Nanobody designs against a Xanthobacter cupin protein

The target is the (S)-ureidoglycine aminohydrolase cupin domain-containing protein from Xanthobacter.

Target sequence: MMPMRHRIREAAMTVRSIRFDPRPAVEAASSTTVHEWYQDRTGAFSAGFWASHPCEIAVTYEEDEFCVLIEGTVELTDASGHTETYEAGASFLIPSGFTGTWKSVTAVRKFYVVHLPKAPAAQTSTG

Starting nanobody, numbered sequentially: QVQLVESGGGLVQAGGSLRLSCAASGSTKRNVIPGWYRQAPGKERELVAAIRRRGMKAYADSVKGRFTISRDNAKNTVYLQMNSLKPEDTAVYYCNFIFGYTPYGYTDNDEYWGKGTPVTVSS

Computed backbone of the complex, before any changes:
Amino acid sequence: MMPMRHRIREAAMTVRSIRFDPRPAVEAASSTTVHEWYQDRTGAFSAGFWASHPCEIAVTYEEDEFCVLIEGTVELTDASGHTETYEAGASFLIPSGFTGTWKSVTAVRKFYVVHLPKAPAAQTSTG
Amino acid sequence: QVQLVESGGGLVQAGGSLRLSCAASGSTKRNVIPGWYRQAPGKERELVAAIRRRGMKAYADSVKGRFTISRDNAKNTVYLQMNSLKPEDTAVYYCNFIFGYTPYGYTDNDEYWGKGTPVTVSS
Repeated sequence: MMPMRHRIREAAMTVRSIRFDPRPAVEAASSTTVHEWYQDRTGAFSAGFWASHPCEIAVTYEEDEFCVLIEGTVELTDASGHTETYEAGASFLIPSGFTGTWKSVTAVRKFYVVHLPKAPAAQTSTG
Repeated sequence: QVQLVESGGGLVQAGGSLRLSCAASGSTKRNVIPGWYRQAPGKERELVAAIRRRGMKAYADSVKGRFTISRDNAKNTVYLQMNSLKPEDTAVYYCNFIFGYTPYGYTDNDEYWGKGTPVTVSS
């Protein structure tokens, strides 16, 4: 059995899993709330929960977003006018390049994971 | 702790432009999703625009094509460029920063709001 100080040192050096609290988002004064539970050091990867009252917003994505809809109904309409409807329990991905409309038909809550595609070396390129 | 300072509001004629600024003082290395909201008299506060660090912008349909959200990470400042203003855009505009969780922090839903900057668009 390892000594207590050794366990403490070992635990402090260990990369550890992060618990996300699945409780409903706290109602805010705004029409949306966000609880982002993780972001990596570069900001290219993040995860959390998002909620909104019924709303319709225009969105443009330069990142991939994976979603699991926990509550409510969403209509996603793309640039061609095609609409997908998602209900609670659905998993879907909004890929980078998406331009369209997110409609929270009801109040909604989702789990999300975001991946910002690796910035090409062009972040250091001549503009 | 973070303080938000809004500026750039005022009176403008329809068709005109304004640029709102929201500067955050204090530590801003936490995950933030800045946004602009507005509230007209007798109406609910509504989302105007939001920006995730580098990869997503969202706009209310009523401002799409006329308003542009941007941020300057070096200055910890978020901007709202408002063009082709209409009397319907008259409202108090609020900056909001939502701080996300860190593995070492408890504050899961720390929201910071500015005090608001009034915008009046005359016809």

All structures and binding effects here are computed, not measured, and reflect a model's assessment of each interface.

(1) Met56→Ser edits a CDR2 residue that rests against target Tyr61 and Glu63. The edit is predicted to improve binding and is kept. Ser56 hydrogen-bonds to target Glu63 and the Glu62 backbone, so a small hydroxyl probably suits this acidic loop. The nanobody also shifts, gaining framework hydrogen bonds to target Ser31 and His53 while losing Gly55's backbone bonds and the salt bridge from Arg52 to target Glu63.

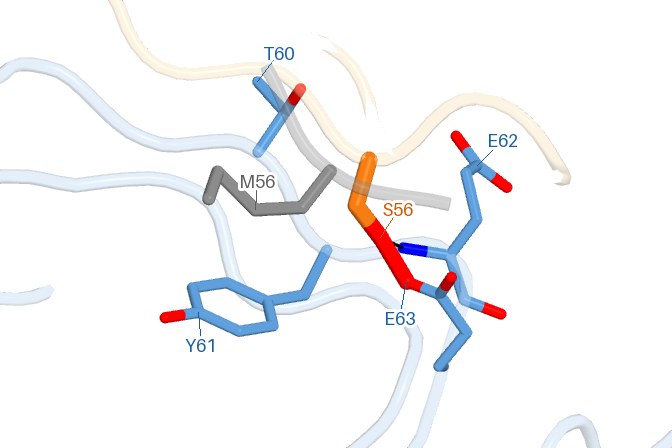
Met56→Ser beside target Tyr61, Glu62 and Glu63, with the old side chain gray, the new one orange and the target blue. In every panel, a dashed line is a polar contact in that particular model; some don't hold up in repeat predictions, and the text doesn't count them.

(2) This candidate combines Arg30→Ser (CDR1), Arg54→Ala (CDR2), Tyr104→Asp and Thr107→Ser (both CDR3). On the target, Arg30 hydrogen-bonds to residues 39–41, Arg54 touches Leu116 and Tyr104 touches Arg41; Thr107 has no stable partner. Predicted binding improves, and all four edits carry forward. Ala54 fits against target Glu63 and Leu116, while the other new residues make no lasting contact. The lost contacts seem dispensable, but no single edit can be credited.

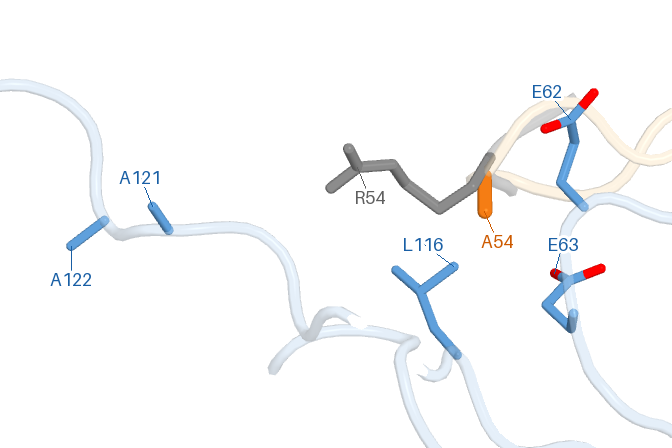
Arg54→Ala with target Glu62, Glu63 and Leu116.

(3) Arg52→Glu (CDR2) accompanies Tyr101→Ser (CDR3). Arg52 forms a salt bridge with target Glu36 and touches Glu63; Tyr101 lies against target Ile18 and Tyr38. The pair is predicted to impair binding severely and is dropped. No reliable complex emerges. Placing an acid among the target's glutamates probably causes repulsion, though losing the aromatic ring may also matter.

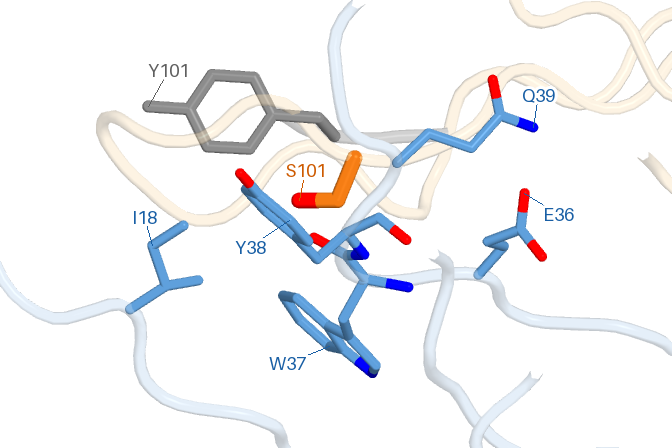
Tyr101→Ser, overlaid on the earlier pose, with target Ile18 and Tyr38.

(4) Val32→Arg (CDR1) and Ala58→Phe (CDR2) enlarge residues that only graze the target, at Gln39 and the Ile57–Val59 strand respectively. Together they are predicted to improve binding, giving a new best design so far. Arg32 pairs with target Glu36, while Arg52 switches from that glutamate to Glu63 and Glu65. Phe58 covers target Val59 and Tyr61. Either the new charge pairing or the buried nonpolar surface could be responsible.

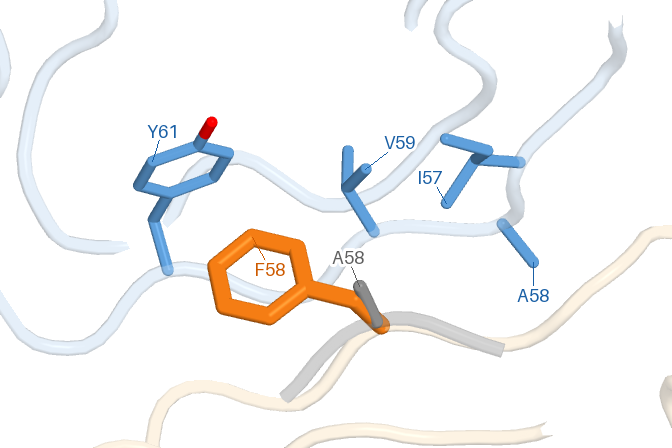
Ala58→Phe beside target Val59 and Tyr61.

(5) Phe58→Met replaces the CDR2 ring lying on target Val59 and Tyr61. This is predicted to impair binding, so Phe58 stays. Methionine contacts target Ile57 instead, and nanobody Asn31 loses a backbone hydrogen bond to target Gln39. A flexible chain apparently covers the patch less well than a flat ring.

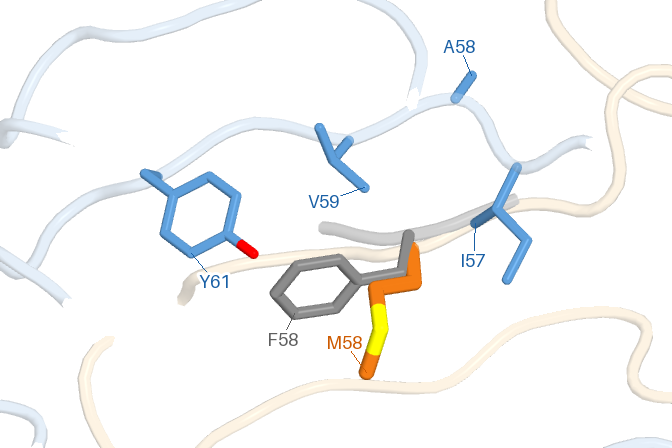
Phe58→Met with target Ile57, Val59 and Tyr61.

(6) Arg52→Lys alters the CDR2 residue that forms salt bridges with target Glu63 and Glu65. A large impairment of binding is predicted, and arginine is retained. The model finds no dependable binding position. Since lysine is also positive, arginine's longer reach and broad guanidinium group, which can engage neighboring carboxylates together, probably matter beyond charge alone.

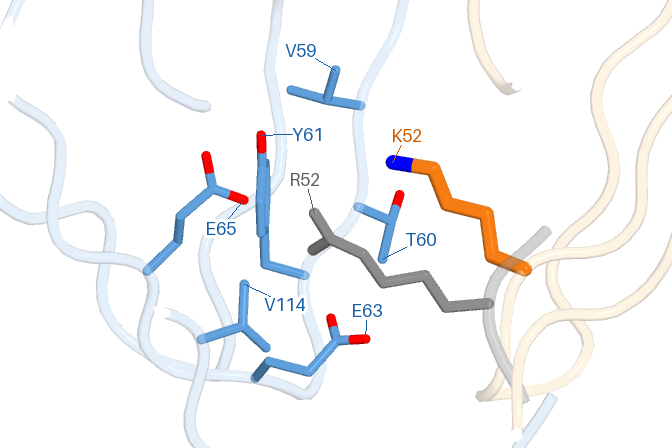
Arg52→Lys near target Glu63 and Glu65.

(7) Arg32→Val restores the original CDR1 residue, removing its salt bridge with target Glu36. The reversal is predicted to improve binding and is adopted. Val32 sits against that glutamate, which pairs with nanobody Arg52 again as Arg52 releases target Glu65. The two arginines may have been competing for it. This design differs from candidate 2 only by Phe58, so the ring accounts for the predicted gain in candidate 4.

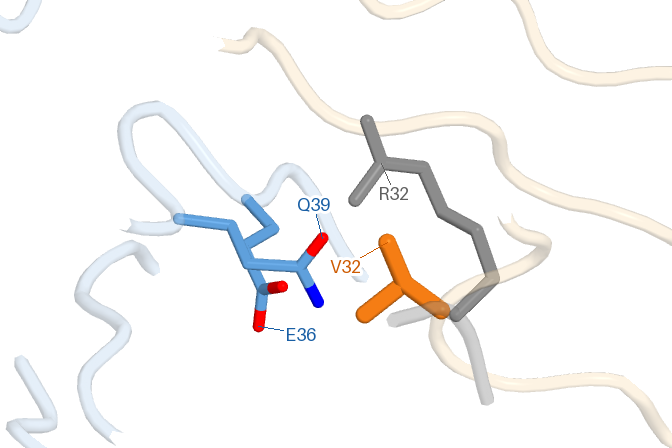
Arg32→Val with target Glu36 and Gln39.

(8) Ile33→Ala (CDR1), Phe58→Met (CDR2) and Tyr106→Glu (CDR3) come together. Ile33 touches target Val34, Phe58 covers target Val59 and Tyr61, and Tyr106 has no regular partner. The set is predicted to impair binding greatly and is discarded. Ala33 and Glu106 make no stable contact, Met58 again turns to target Ile57, and nanobody Asn109 loses its hydrogen bond to target His35. Met58 alone cost less in candidate 5, suggesting that the other edits add to the damage.

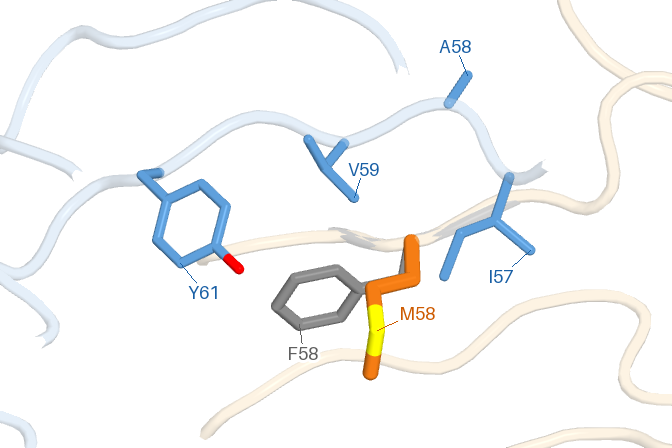
Phe58→Met beside the target's Ile57–Val59 strand and Tyr61.

(9) Phe58→Tyr adds a hydroxyl to the CDR2 ring on target Val59 and Tyr61. Predicted binding is strongly impaired, and the best design so far stands. Tyrosine touches the same residues, so the contacts do not explain the loss. Its hydroxyl may be buried without a good partner.

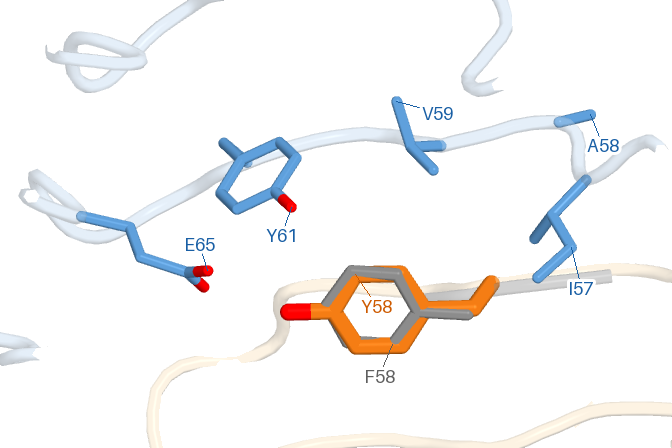
Phe58→Tyr with target Val59, Tyr61 and Glu65.

(10) This candidate edits CDR2 with Arg53→Gln, Gly55→Ala, Ser56→Thr and Phe58→Trp. On the target, Arg53 touches Gly43, Gly55 brushes Glu62, Ser56 bonds to Glu62 and Glu63, and Phe58 covers Val59 and Tyr61. The combination is predicted to impair binding and is not kept. The new residues preserve those contacts and Trp58 also reaches target Ile57, although nanobody Asn109 loses its bond to target His35. Crowding or the lost positive charge could contribute, but neither is isolated.

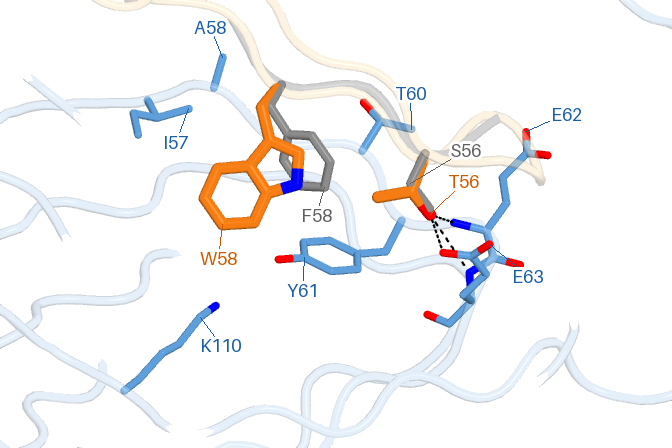
Phe58→Trp and Ser56→Thr with target Ile57, Tyr61, Glu62 and Glu63.

(11) Ser56→Tyr (CDR2) is paired with Asp104→Gly (CDR3). Ser56 touches target Tyr61 and hydrogen-bonds to Glu62 and Glu63, whereas Asp104 only skims target Arg41. These edits are predicted to impair binding severely, and both are rejected. No credible complex forms in the model. Tyrosine is probably too bulky for the serine's site, though glycine could also loosen CDR3.

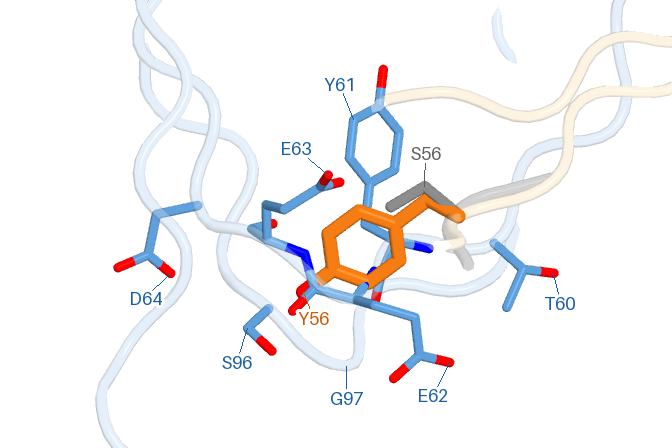
Ser56→Tyr, overlaid on the earlier pose, with target Tyr61, Glu62 and Glu63.

(12) Phe58→Met and Tyr59→Phe (CDR2) join Tyr101→His and Asn109→Tyr (CDR3). On the target, Phe58 covers Val59 and Tyr61, Tyr59 pairs with the Ala58 backbone, Tyr101 contacts Ile18, Tyr38 and Gln39, and Asn109 bonds to His35. The prediction is a large impairment of binding, so none carries forward. Backbone pairing survives, but Met58 misses target Tyr61 and His101 trades target Ile18 and Tyr38 for Trp37. Tyr109 bonds to the target's Val34 backbone and leans on His35 and Trp37. Reduced aromatic packing at nanobody positions 58 and 101 is a plausible cause.

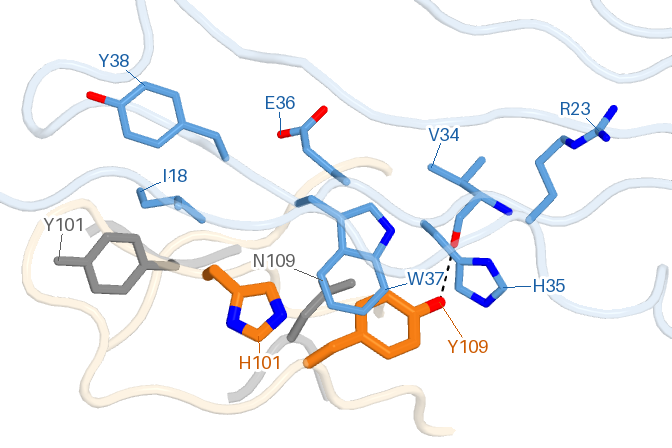
Tyr101→His and Asn109→Tyr with target Ile18, Val34, His35, Trp37 and Tyr38.

(13) Phe58→Ile puts a branched side chain in place of the CDR2 ring on target Val59 and Tyr61. It is predicted to impair binding markedly, leaving Phe58 in place. Isoleucine reaches Val59 but not Tyr61, and new bonds from nanobody Arg52 and Arg53 to target Glu65 and Gln39, respectively, do not compensate. Hydrophobicity alone appears insufficient here.

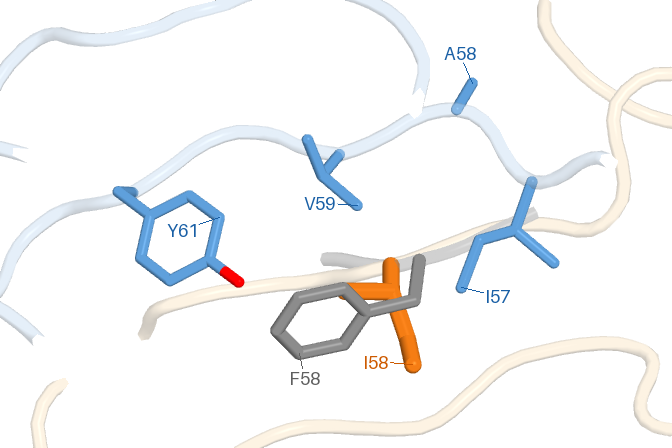
Phe58→Ile with target Val59 and Tyr61.

(14) Ser56→Gln (CDR2) comes with Tyr106→Arg (CDR3). Ser56 hydrogen-bonds to the target's Glu62–Glu63 loop, while Tyr106 makes no lasting contact. Binding is predicted to be greatly impaired, and the candidate is set aside. The model cannot place it with confidence. As in candidate 11, a larger residue at position 56 may not fit, but the accompanying edit prevents a firm assignment.

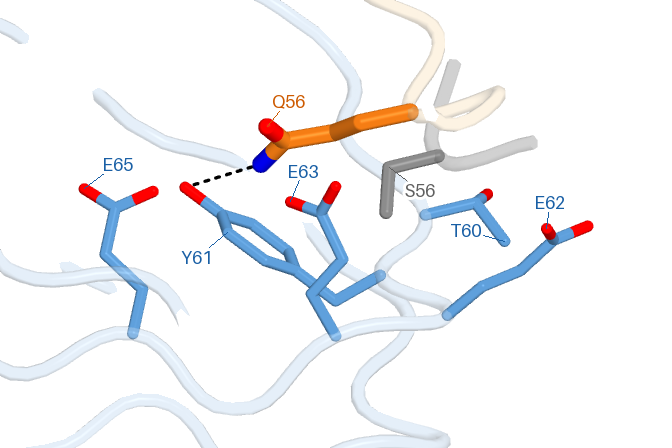
Ser56→Gln beside target Tyr61, Glu62 and Glu63.

(15) Asn31→Leu (CDR1) is combined with Gly100→Phe and Pro103→Glu (CDR3). Asn31 has no stable partner, Gly100 grazes target Glu36, and Pro103 rests on target Tyr38 and Arg41. The candidate is predicted to improve binding and is adopted. Phe100 lies along the target strand from Glu36 to Gln39, Leu31 bonds through its backbone to target Gln39, and Glu103 makes no steady contact. The nanobody shifts, with Arg52 exchanging target Glu36 for Glu65, Ser107 gaining a bond to the target's Trp37 backbone, and Tyr101 losing its backbone pairing. Phe100's broad packing is the likeliest benefit, although it is not tested alone.

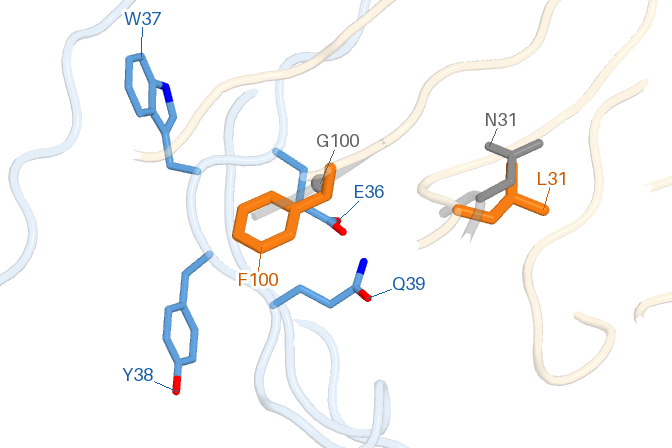
Gly100→Phe and Asn31→Leu with target Glu36, Trp37, Tyr38 and Gln39.

Candidate 15 is the best overall, with a confidently modelled interface and much better predicted binding than the starting nanobody.

Final sequence: QVQLVESGGGLVQAGGSLRLSCAASGSTKSLVIPGWYRQAPGKERELVAAIRRAGSKFYADSVKGRFTISRDNAKNTVYLQMNSLKPEDTAVYYCNFIFFYTEDGYSDNDEYWGKGTPVTVSS

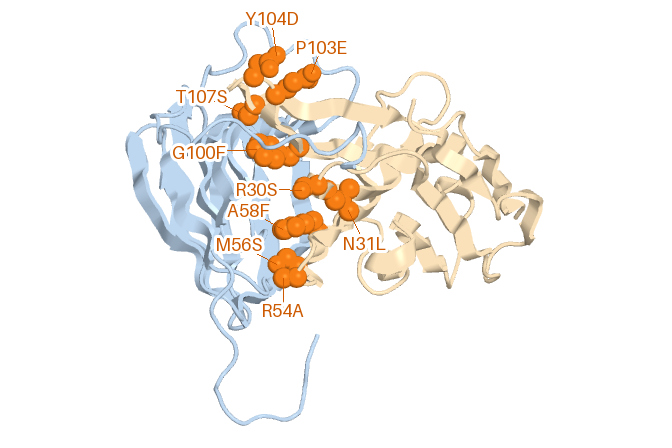
The final complex, with the target pale blue, the nanobody pale orange and side chains that differ from the start as orange spheres.

Against this target, the predictions favor a CDR2 that pairs with the Ala58–Thr60 strand through the backbones of nanobody residues 57 and 59. They favor arginine at nanobody position 52 for target Glu63 and Glu65, a small hydroxyl at 56 for the Glu62–Glu63 loop, and phenylalanine at 58 over target Val59 and Tyr61. Less certainly, they favor an aromatic residue at 100 along target Glu36–Gln39. Framework residues Tyr37, Glu44, Arg45 and Leu47 complete the interface around target Ser30–Thr32 and His53.

The predictions disfavor lysine at nanobody position 52, arginine in place of valine at 32, and methionine, isoleucine or tyrosine at 58. Glutamate at 52 and bulky residues at 56 also look unfavorable, though they appear only alongside other edits.